A methionine on a helix of the target, an acyl carrier protein from Verrucomicrobiaceae, lies amid a largely oily patch bordered by a few charged residues. The binder facing this patch is a nanobody (VHH). Every structure and binding effect described here, however plausible, is computed rather than measured.

Target sequence: MAGFPRLRTDQPMPSASTPTPDRIRDLIDGQLIELSAGFGAEDDLFEAGLDSMAIMQLLLLIEENFGVEIPMGEVTRDNFHTTTAITRLVAEKQTA

Starting nanobody: DVQLVESGGGSVQAGGSLRLSCAASGKKFSDYLVGWFRQAPGKEREGVAAGFPSLDLAYYADSVKGRFTVSLDNAENTVYLQMNSLKPEDTALYYCAAATGRVPTFLSVEGYDYWGQGTQVTVSS

Numbering runs sequentially along each chain, not by an antibody scheme. That methionine is the target's Met56, and the nanobody approaches it with its three binding loops, CDR1, CDR2 and CDR3. Each trial alters the best design so far, initially the starting nanobody, and is compared with it.

Trial 1. The binder's Thr105, in CDR3, has no lasting contact with the target. Is it true that T105G would leave predicted binding unaffected?

Prediction: Yes, essentially unaffected. Glycine makes no lasting contact either, so the threonine side chain seems to contribute little. The starting design stays.

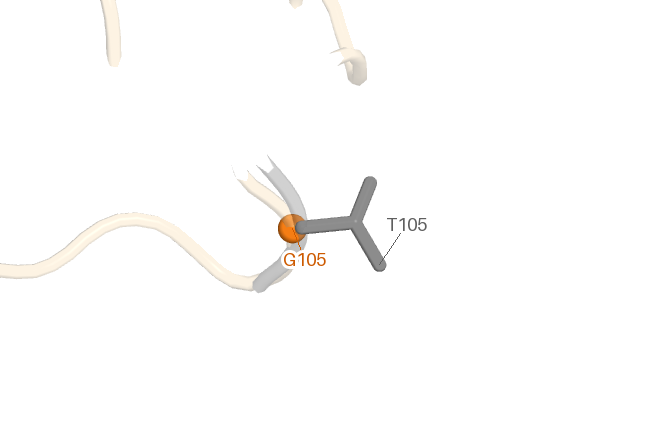
T105G, with no target residue near enough to draw; in the close-ups, old side chains are gray, new ones orange and target residues blue. Dashes in these pictures mark polar contacts in a single prediction; some don't hold up in repeat predictions, and the text doesn't count them.

Trial 2. The binder's Leu33, in CDR1, rests against the target's Met56. Does L33Y bring about stronger predicted binding?

Prediction: No, binding weakens greatly, and no reliable bound arrangement emerges. Tyrosine's broad ring and polar hydroxyl may not fit the space that leucine occupies. Leu33 stays.

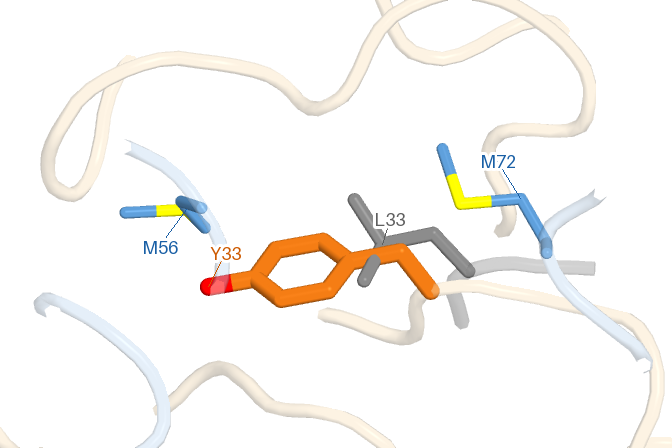
L33Y beside the target's Met56 and Met72.

Trial 3. The binder's Tyr32, also in CDR1, only grazes the target's Met72. Is Y32E expected to make the nanobody bind better?

Prediction: No, it binds worse, and the substitution is dropped. Glutamate grazes Met72 too, so the contacts do not explain the loss. A new negative charge may be unwelcome near an acidic target, or the ring may support its own loop.

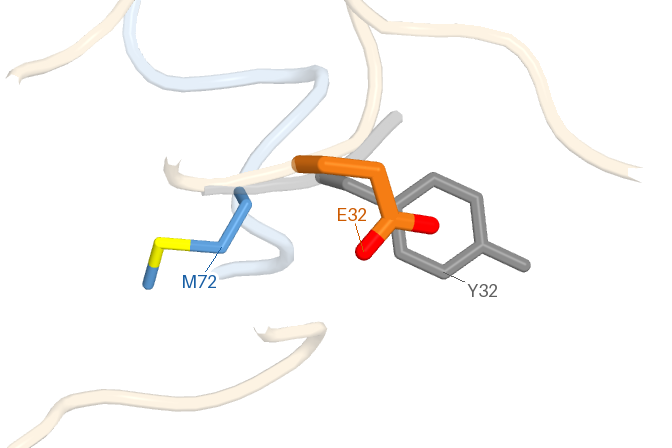
Y32E near the target's Met72.

Trial 4. In CDR2, the binder's Ser54 lies against the target's Thr76. Would S54E leave predicted binding unaffected?

Prediction: Yes, essentially unaffected. Glutamate keeps the Thr76 contact, and the binder's Leu57 now meets the target's Asp51. Position 54 may be exposed enough for the charge to remain in water. With no clear gain, Ser54 stays.

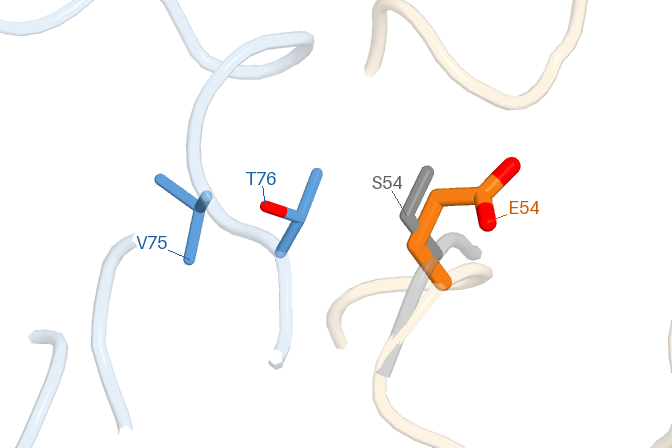
S54E with the target's Val75 and Thr76.

Trial 5. The binder's Phe52, in CDR2, nestles among the target's Ser52, Ile55, Met56, Leu59, Met72 and Val75. Does F52Y strengthen predicted binding?

Prediction: No, binding is far weaker, and the nanobody cannot be placed with confidence. Tyrosine adds only a hydroxyl, but burying one in a snug, oily hollow probably causes crowding and costs it its hydrogen bonds to water. Phe52 stays.

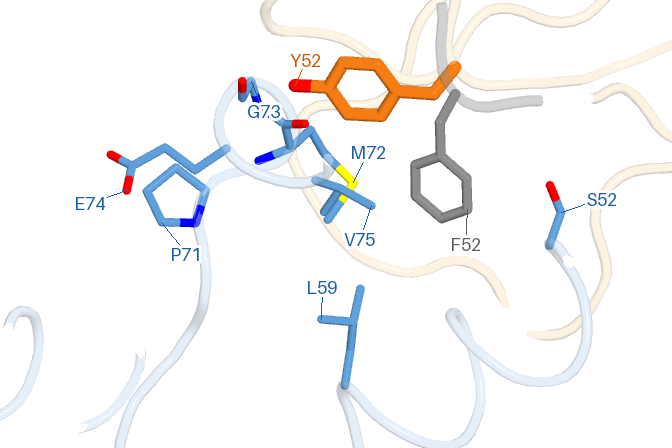
F52Y laid onto the earlier design's pose, with target residues including Ser52, Leu59, Met72 and Val75.

Trial 6. The binder's Phe106, in CDR3, covers the target's Ser52, Met53 and Met56. Does F106I make the nanobody bind better in the model?

Prediction: Yes, binding goes up. Isoleucine touches the same residues, and the binder's Val103 now reaches the target's Met56. A nonpolar side chain less bulky than the ring may let the loop settle closer. F106I is carried forward.

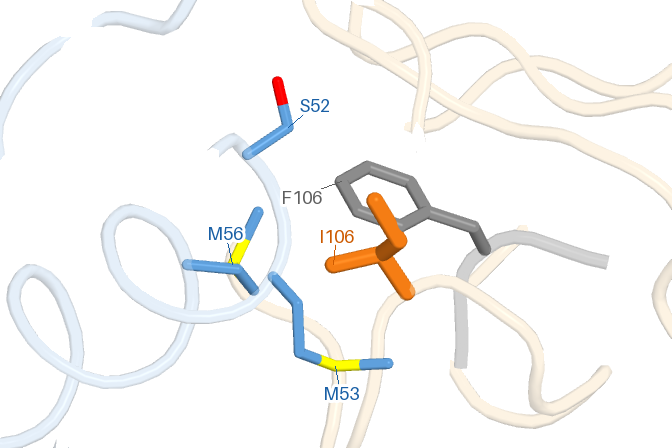
F106I against the target's Ser52, Met53 and Met56.

Trial 7. In CDR3, the binder's Val103 now rests on the target's Met56, its Thr105 brushes the target's Met53, and its Ile106 covers the target's Ser52, Met53 and Met56. Is it true that V103P/T105G/I106M would leave predicted binding unaffected?

Prediction: No, binding would rise. Pro103 and Met106 keep their predecessors' partners, while Gly105 skims the target's Met56. The binder's Asp31 and Thr100 gain backbone-to-backbone hydrogen bonds with the target's Gly73 and Met72, respectively, though the binder's Phe52 leaves the target's Leu59. Rigid proline and flexible glycine may reshape the loop while methionine molds to the surface, but no single substitution can be credited. All three are carried forward.

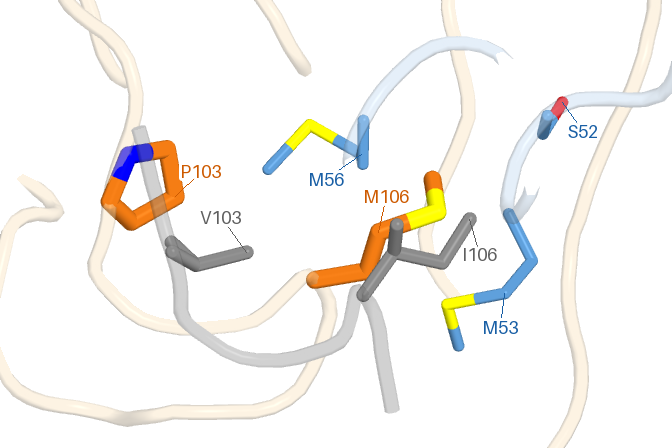
I106M and V103P with the target's Ser52, Met53 and Met56.

Trial 8. The binder's Pro103 sits against the target's Met56. Does P103S bring about stronger predicted binding than that of the best design so far?

Prediction: No, binding weakens. Serine hardly reaches Met56. The binder's Phe52 regains the target's Leu59, but the backbone bonds to the target's Gly73 and Met72 vanish, as does a contact the binder's Leu33 had come to make with Met72. Proline probably supplies both nonpolar surface and a useful loop shape, and it stays.

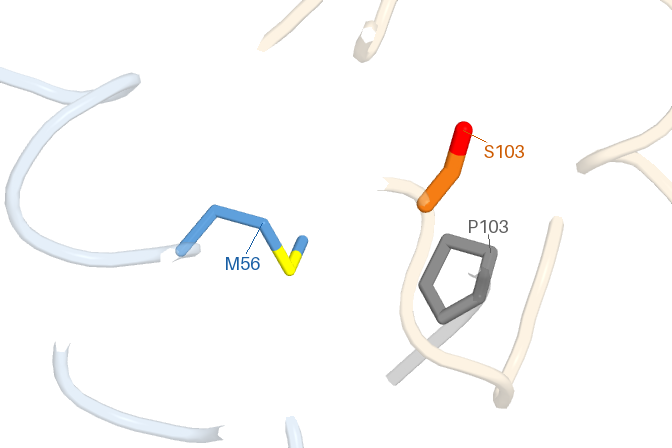
P103S beside the target's Met56.

Trial 9. The binder's Asp31, in CDR1, bonds through its backbone to the target's Gly73. Its Pro103 and Met106 both touch the target's Met56, with Met106 also covering the target's Ser52 and Met53. Is D31N/P103R/M106W expected to improve binding?

Prediction: No, it binds much worse, with no dependable model of the complex. Charged arginine and bulky tryptophan could each disturb the fit around Met56, but the three effects cannot be separated. None is kept.

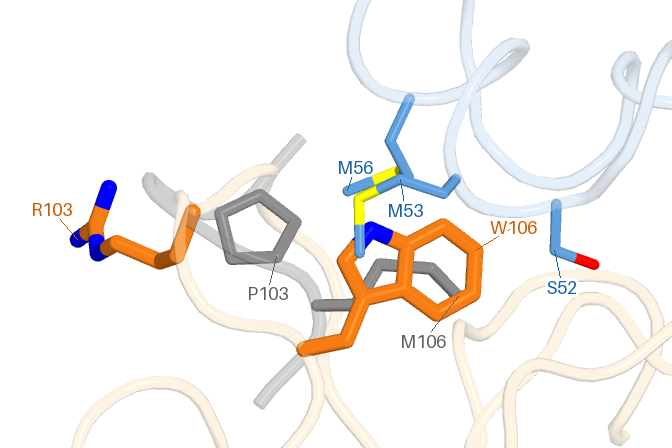
M106W and P103R near the target's Ser52, Met53 and Met56.

Trial 10. The binder's Pro103 still rests on the target's Met56. Would P103I leave predicted binding unaffected?

Prediction: No, binding would drop. Isoleucine preserves the Met56 contact, yet the backbone bonds to the target's Gly73 and Met72 disappear, along with the contact between the binder's Leu57 and the target's Asp51. Since polar and nonpolar replacements both lose those bonds, proline's restraint on the backbone probably matters beyond its oiliness. Pro103 stays.

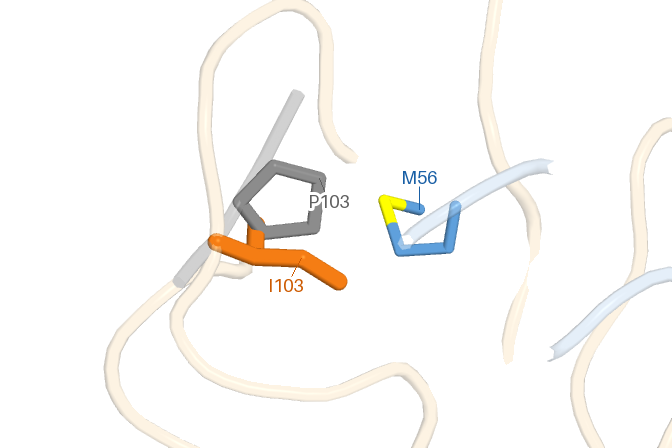
P103I beside the target's Met56.

Trial 11. The binder's Asp31 has its backbone bond to the target's Gly73. Its Leu57, in CDR2, touches the target's Phe46 and Asp51 and forms a backbone hydrogen bond with the target's Ser52. Its Arg102, in CDR3, lies across the target's Met56, Leu59 and Leu60 and forms a salt bridge with Glu63. Does D31E/L57N/R102M strengthen predicted binding?

Prediction: No, binding weakens. Asn57 hydrogen-bonds to the target's Leu50 backbone and Ser52 but leaves Phe46. Met102 keeps the nonpolar contacts without the salt bridge, and Glu31 only brushes the target's Met72 and Gly73. Both backbone bonds to that stretch are lost, as are the binder's Leu33 and Ser54 contacts. The new polar bonds apparently fail to repay these losses, though no one substitution can be blamed. None is kept.

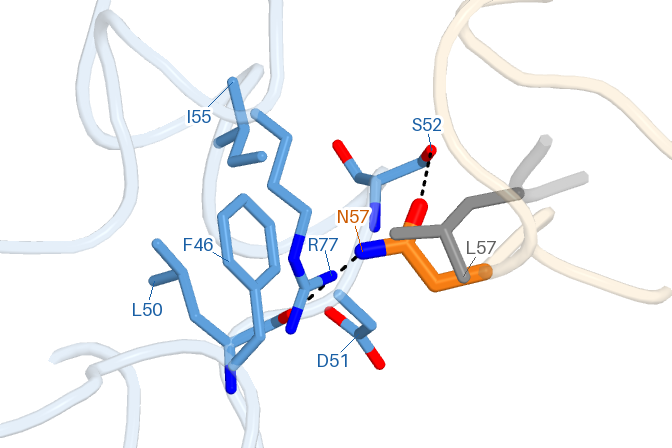
L57N with target residues including Phe46, Leu50, Asp51 and Ser52.

Trial 12. The binder's Leu55, in CDR2, fits against the target's Phe46, Val75, Thr76 and Arg77. Does L55Q make the nanobody bind better in the model?

Prediction: No, it binds far worse. Glutamine finds no lasting partner, and the interface shifts. The binder's Pro53, Asp56 and Leu57 meet the target's Met72, Arg77 and Ile55, respectively, while its Asp31 and Leu33 lose their contacts. Leucine likely anchors CDR2 on a nonpolar surface that offers little to an amide. Leu55 stays.

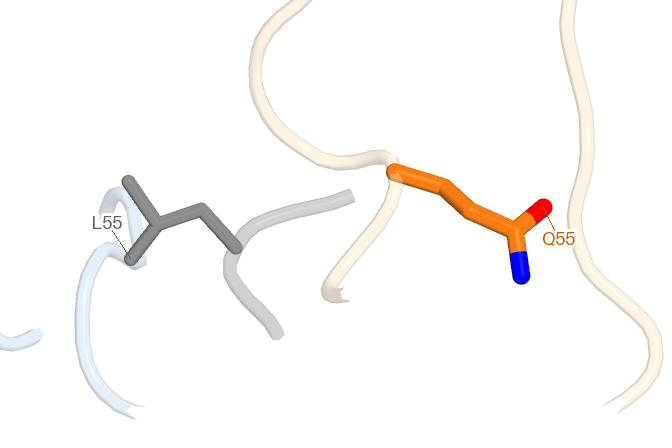
L55Q, with the old binder laid onto the new pose and no target residue close enough to draw.

Trial 13. The binder's Arg102 spans the target's Met56, Leu59 and Leu60 and pairs with Glu63. Is it true that R102K would leave predicted binding unaffected?

Prediction: No, binding would drop. Lysine keeps those partners and adds the target's Met72 and a salt bridge to Glu69. However, the backbone bonds to the target's Gly73 and Met72 go, as does the binder's Leu33 contact. Positive charge alone seems insufficient, and arginine's longer reach and flat tip may better suit the overall fit. Arg102 stays.

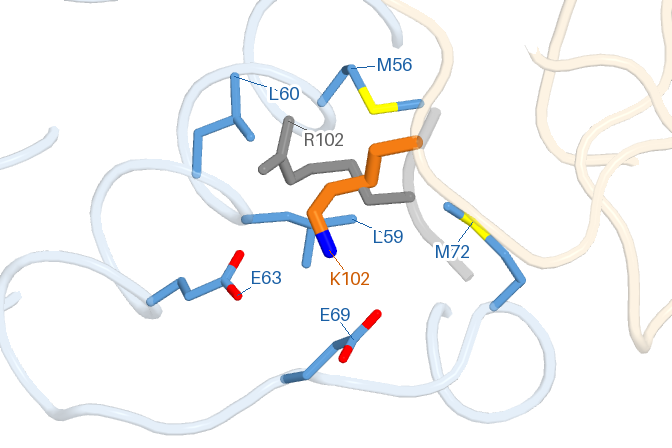
R102K with the target's Met56, Leu59, Leu60, Glu63, Glu69 and Met72.

Trial 14. The binder's Ser54 touches the target's Thr76, its Ala99 in CDR3 grazes the target's Met72, and its Arg102 crosses the target's Met56, Leu59 and Leu60 to Glu63. Does S54W/A99V/R102W bring about stronger predicted binding?

Prediction: No, binding weakens sharply, and no convincing complex forms. All three substitutions add bulk, and one removes the charge facing Glu63. Crowding or the lost salt bridge could be responsible, but the cause is not isolated. None is kept.

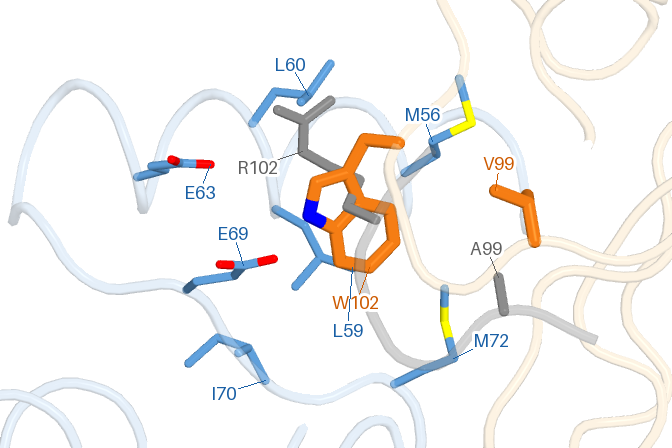
R102W and A99V near target residues including Met56, Leu59, Glu63 and Met72.

Trial 15. The binder's Leu33 rests on the target's Met72, and its Tyr59, in CDR2, on the target's Met53. Its Arg102 still contacts the target's Met56, Leu59, Leu60 and Glu63. Is L33F/Y59L/R102V expected to improve binding?

Prediction: No, it binds much worse, and its position on the target is uncertain. A ring at 33 recalls trial 2, and valine at 102 has neither arginine's reach nor its charge. Those are only suspects, since Tyr59 changes too. The best design so far stands.

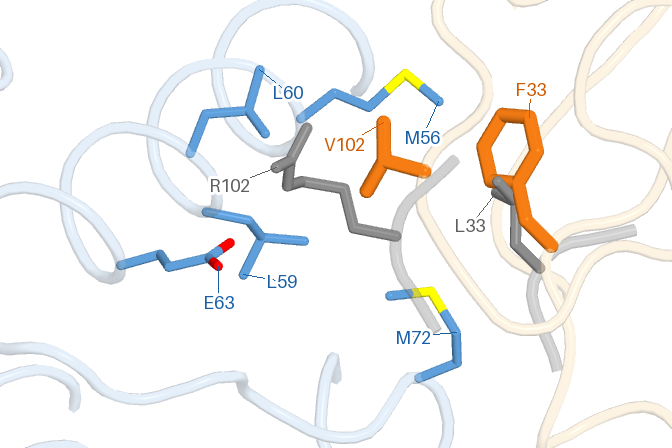
R102V and L33F with the target's Met56, Leu59, Leu60, Glu63 and Met72.

Trial 16. The binder's Gly51, in CDR2, makes no sustained contact with the target. Would G51L leave predicted binding unaffected?

Prediction: No, binding would rise. Leucine has no sustained contact either, but its neighbors gain some. The binder's Leu55 reaches the target's Ile55, the binder's Leu57 settles against the target's Ser52, and the binder's Ala58 forms a backbone hydrogen bond with that serine. Leucine may fill space within the nanobody and steady CDR2 from behind. G51L is carried forward.

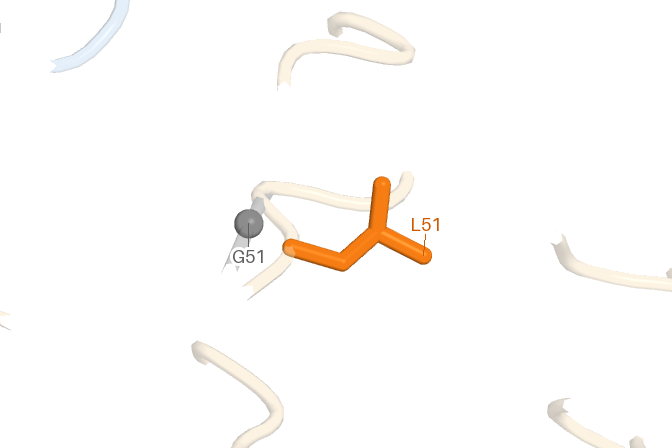
G51L, with no target residue near enough to appear.

Trial 17. The binder's Arg102 retains its path over the target's Met56, Leu59 and Leu60 to Glu63. Does R102Y strengthen predicted binding?

Prediction: No, binding is far weaker. Tyrosine touches the target's Leu59, Leu60, Glu69 and Met72 and hydrogen-bonds to the backbone of Ile70, but abandons Met56 and the salt bridge. The backbone bonds to the target's Gly73 and Met72 also break, and the binder's Met106 leaves the target's Met53. A stiff, neutral ring apparently cannot reproduce arginine's blend of reach and charge. Arg102 stays.

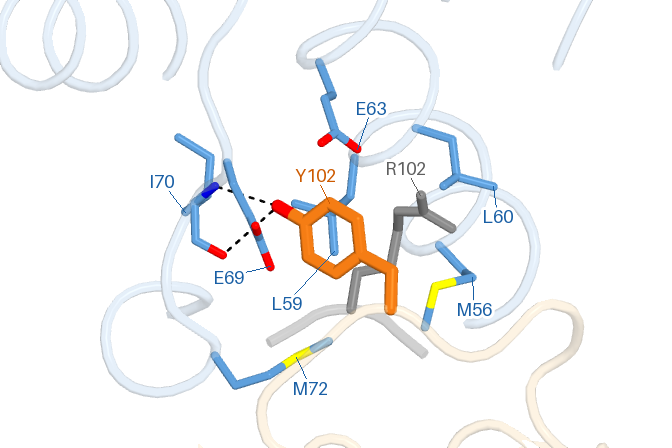
R102Y among target residues including Leu59, Leu60, Glu63, Glu69, Ile70 and Met72.

Trial 18. The binder's Phe52 sits among the target's Ser52, Ile55, Met56 and Val75. Its Tyr59 touches the target's Met53, and its Pro103 the target's Met56. Does F52S/Y59N/P103I make the nanobody bind better in the model?

Prediction: No, it binds far worse. The new serine, asparagine and isoleucine merely skim the target's Val75, Ser52 and Met56, respectively. The binder's Ser54 gains hydrogen bonds to the backbone of the target's Met72 and Val75, but the binder's Leu57 leaves the target's Phe46 and Asp51. P103I alone was already unfavorable, and removing two rings probably strips away much of the nonpolar contact. None is kept.

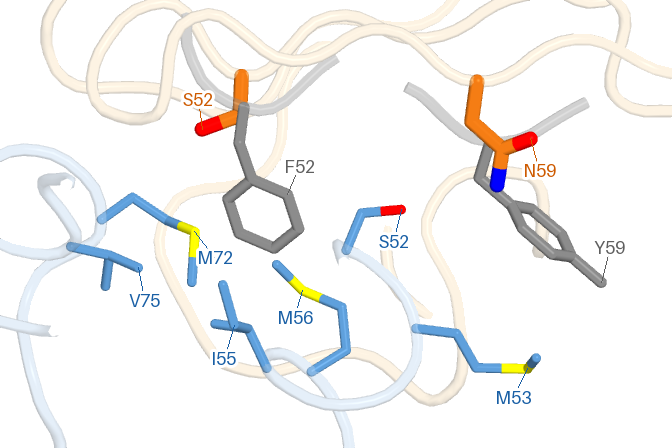
F52S and Y59N with the target's Ser52, Met53, Ile55, Met56, Met72 and Val75.

Trial 19. The binder's Leu33 lies against the target's Met72. Is it true that L33P would leave predicted binding unaffected?

Prediction: No, binding would drop steeply. Proline still touches Met72, but CDR2 shifts. The binder's Phe52 trades the target's Ser52 and Ile55 for Met72, the binder's Ser54 bonds to the target's backbone, and the binder's Leu55 loses the target's Arg77. Given that tyrosine also fares badly here, leucine's particular size and shape may help position the neighboring loop. Leu33 stays.

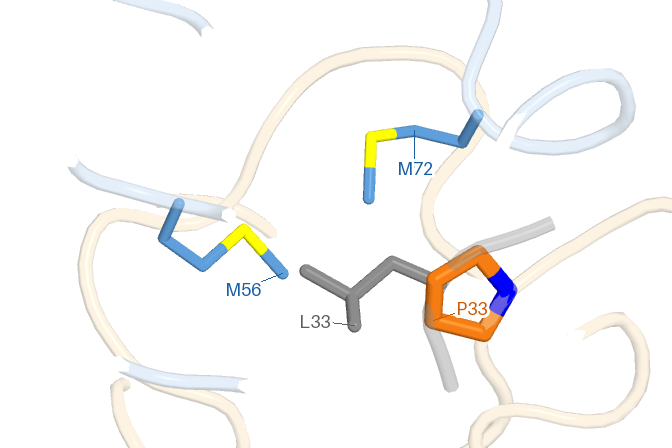
L33P near the target's Met56 and Met72.

The best design overall comes from trial 16 and carries G51L/V103P/T105G/F106M relative to the start. It is predicted to bind far better than the starting nanobody, with a confidently modelled interface.

Final nanobody: DVQLVESGGGSVQAGGSLRLSCAASGKKFSDYLVGWFRQAPGKEREGVAALFPSLDLAYYADSVKGRFTVSLDNAENTVYLQMNSLKPEDTALYYCAAATGRPPGMLSVEGYDYWGQGTQVTVSS

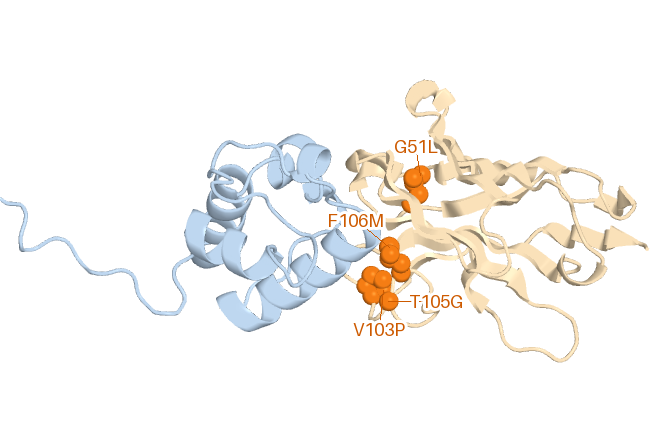
The whole final complex, with the target pale blue, the binder pale orange and side chains that differ from the start as orange spheres.

The predictions favor close nonpolar cover of the target's Met56 and its surroundings. On the binder, that means phenylalanine at 52 in the hollow by the target's Ile55 and Val75, leucine at 55 against the target's Phe46, and leucine at 33 against the target's Met72. Over the target's Met53 and Met56, they favor a nonaromatic, oily side chain at 106, isoleucine or the final methionine. Arginine is preferred at 102, where it crosses the target's Leu59 and Leu60 to pair with Glu63. The binder's Leu57 and Tyr59 complete the contact surface, though neither is tested alone.

Loop shape also appears to count. Proline at 103 goes with the backbone bonds from the binder's Asp31 and Thr100 to the target's Gly73 and Met72, and leucine at 51 helps without lasting contact of its own. Binder position 54 tolerates glutamate, and 105 tolerates glycine.

The predictions argue against polar groups at binder positions 52 and 55, tyrosine or proline at 33, glutamate at 32, and the tested replacements for Arg102 and Pro103. They also discourage accepting new hydrogen bonds or salt bridges at the expense of the nonpolar fit and the backbone bonds to the target's Met72 and Gly73.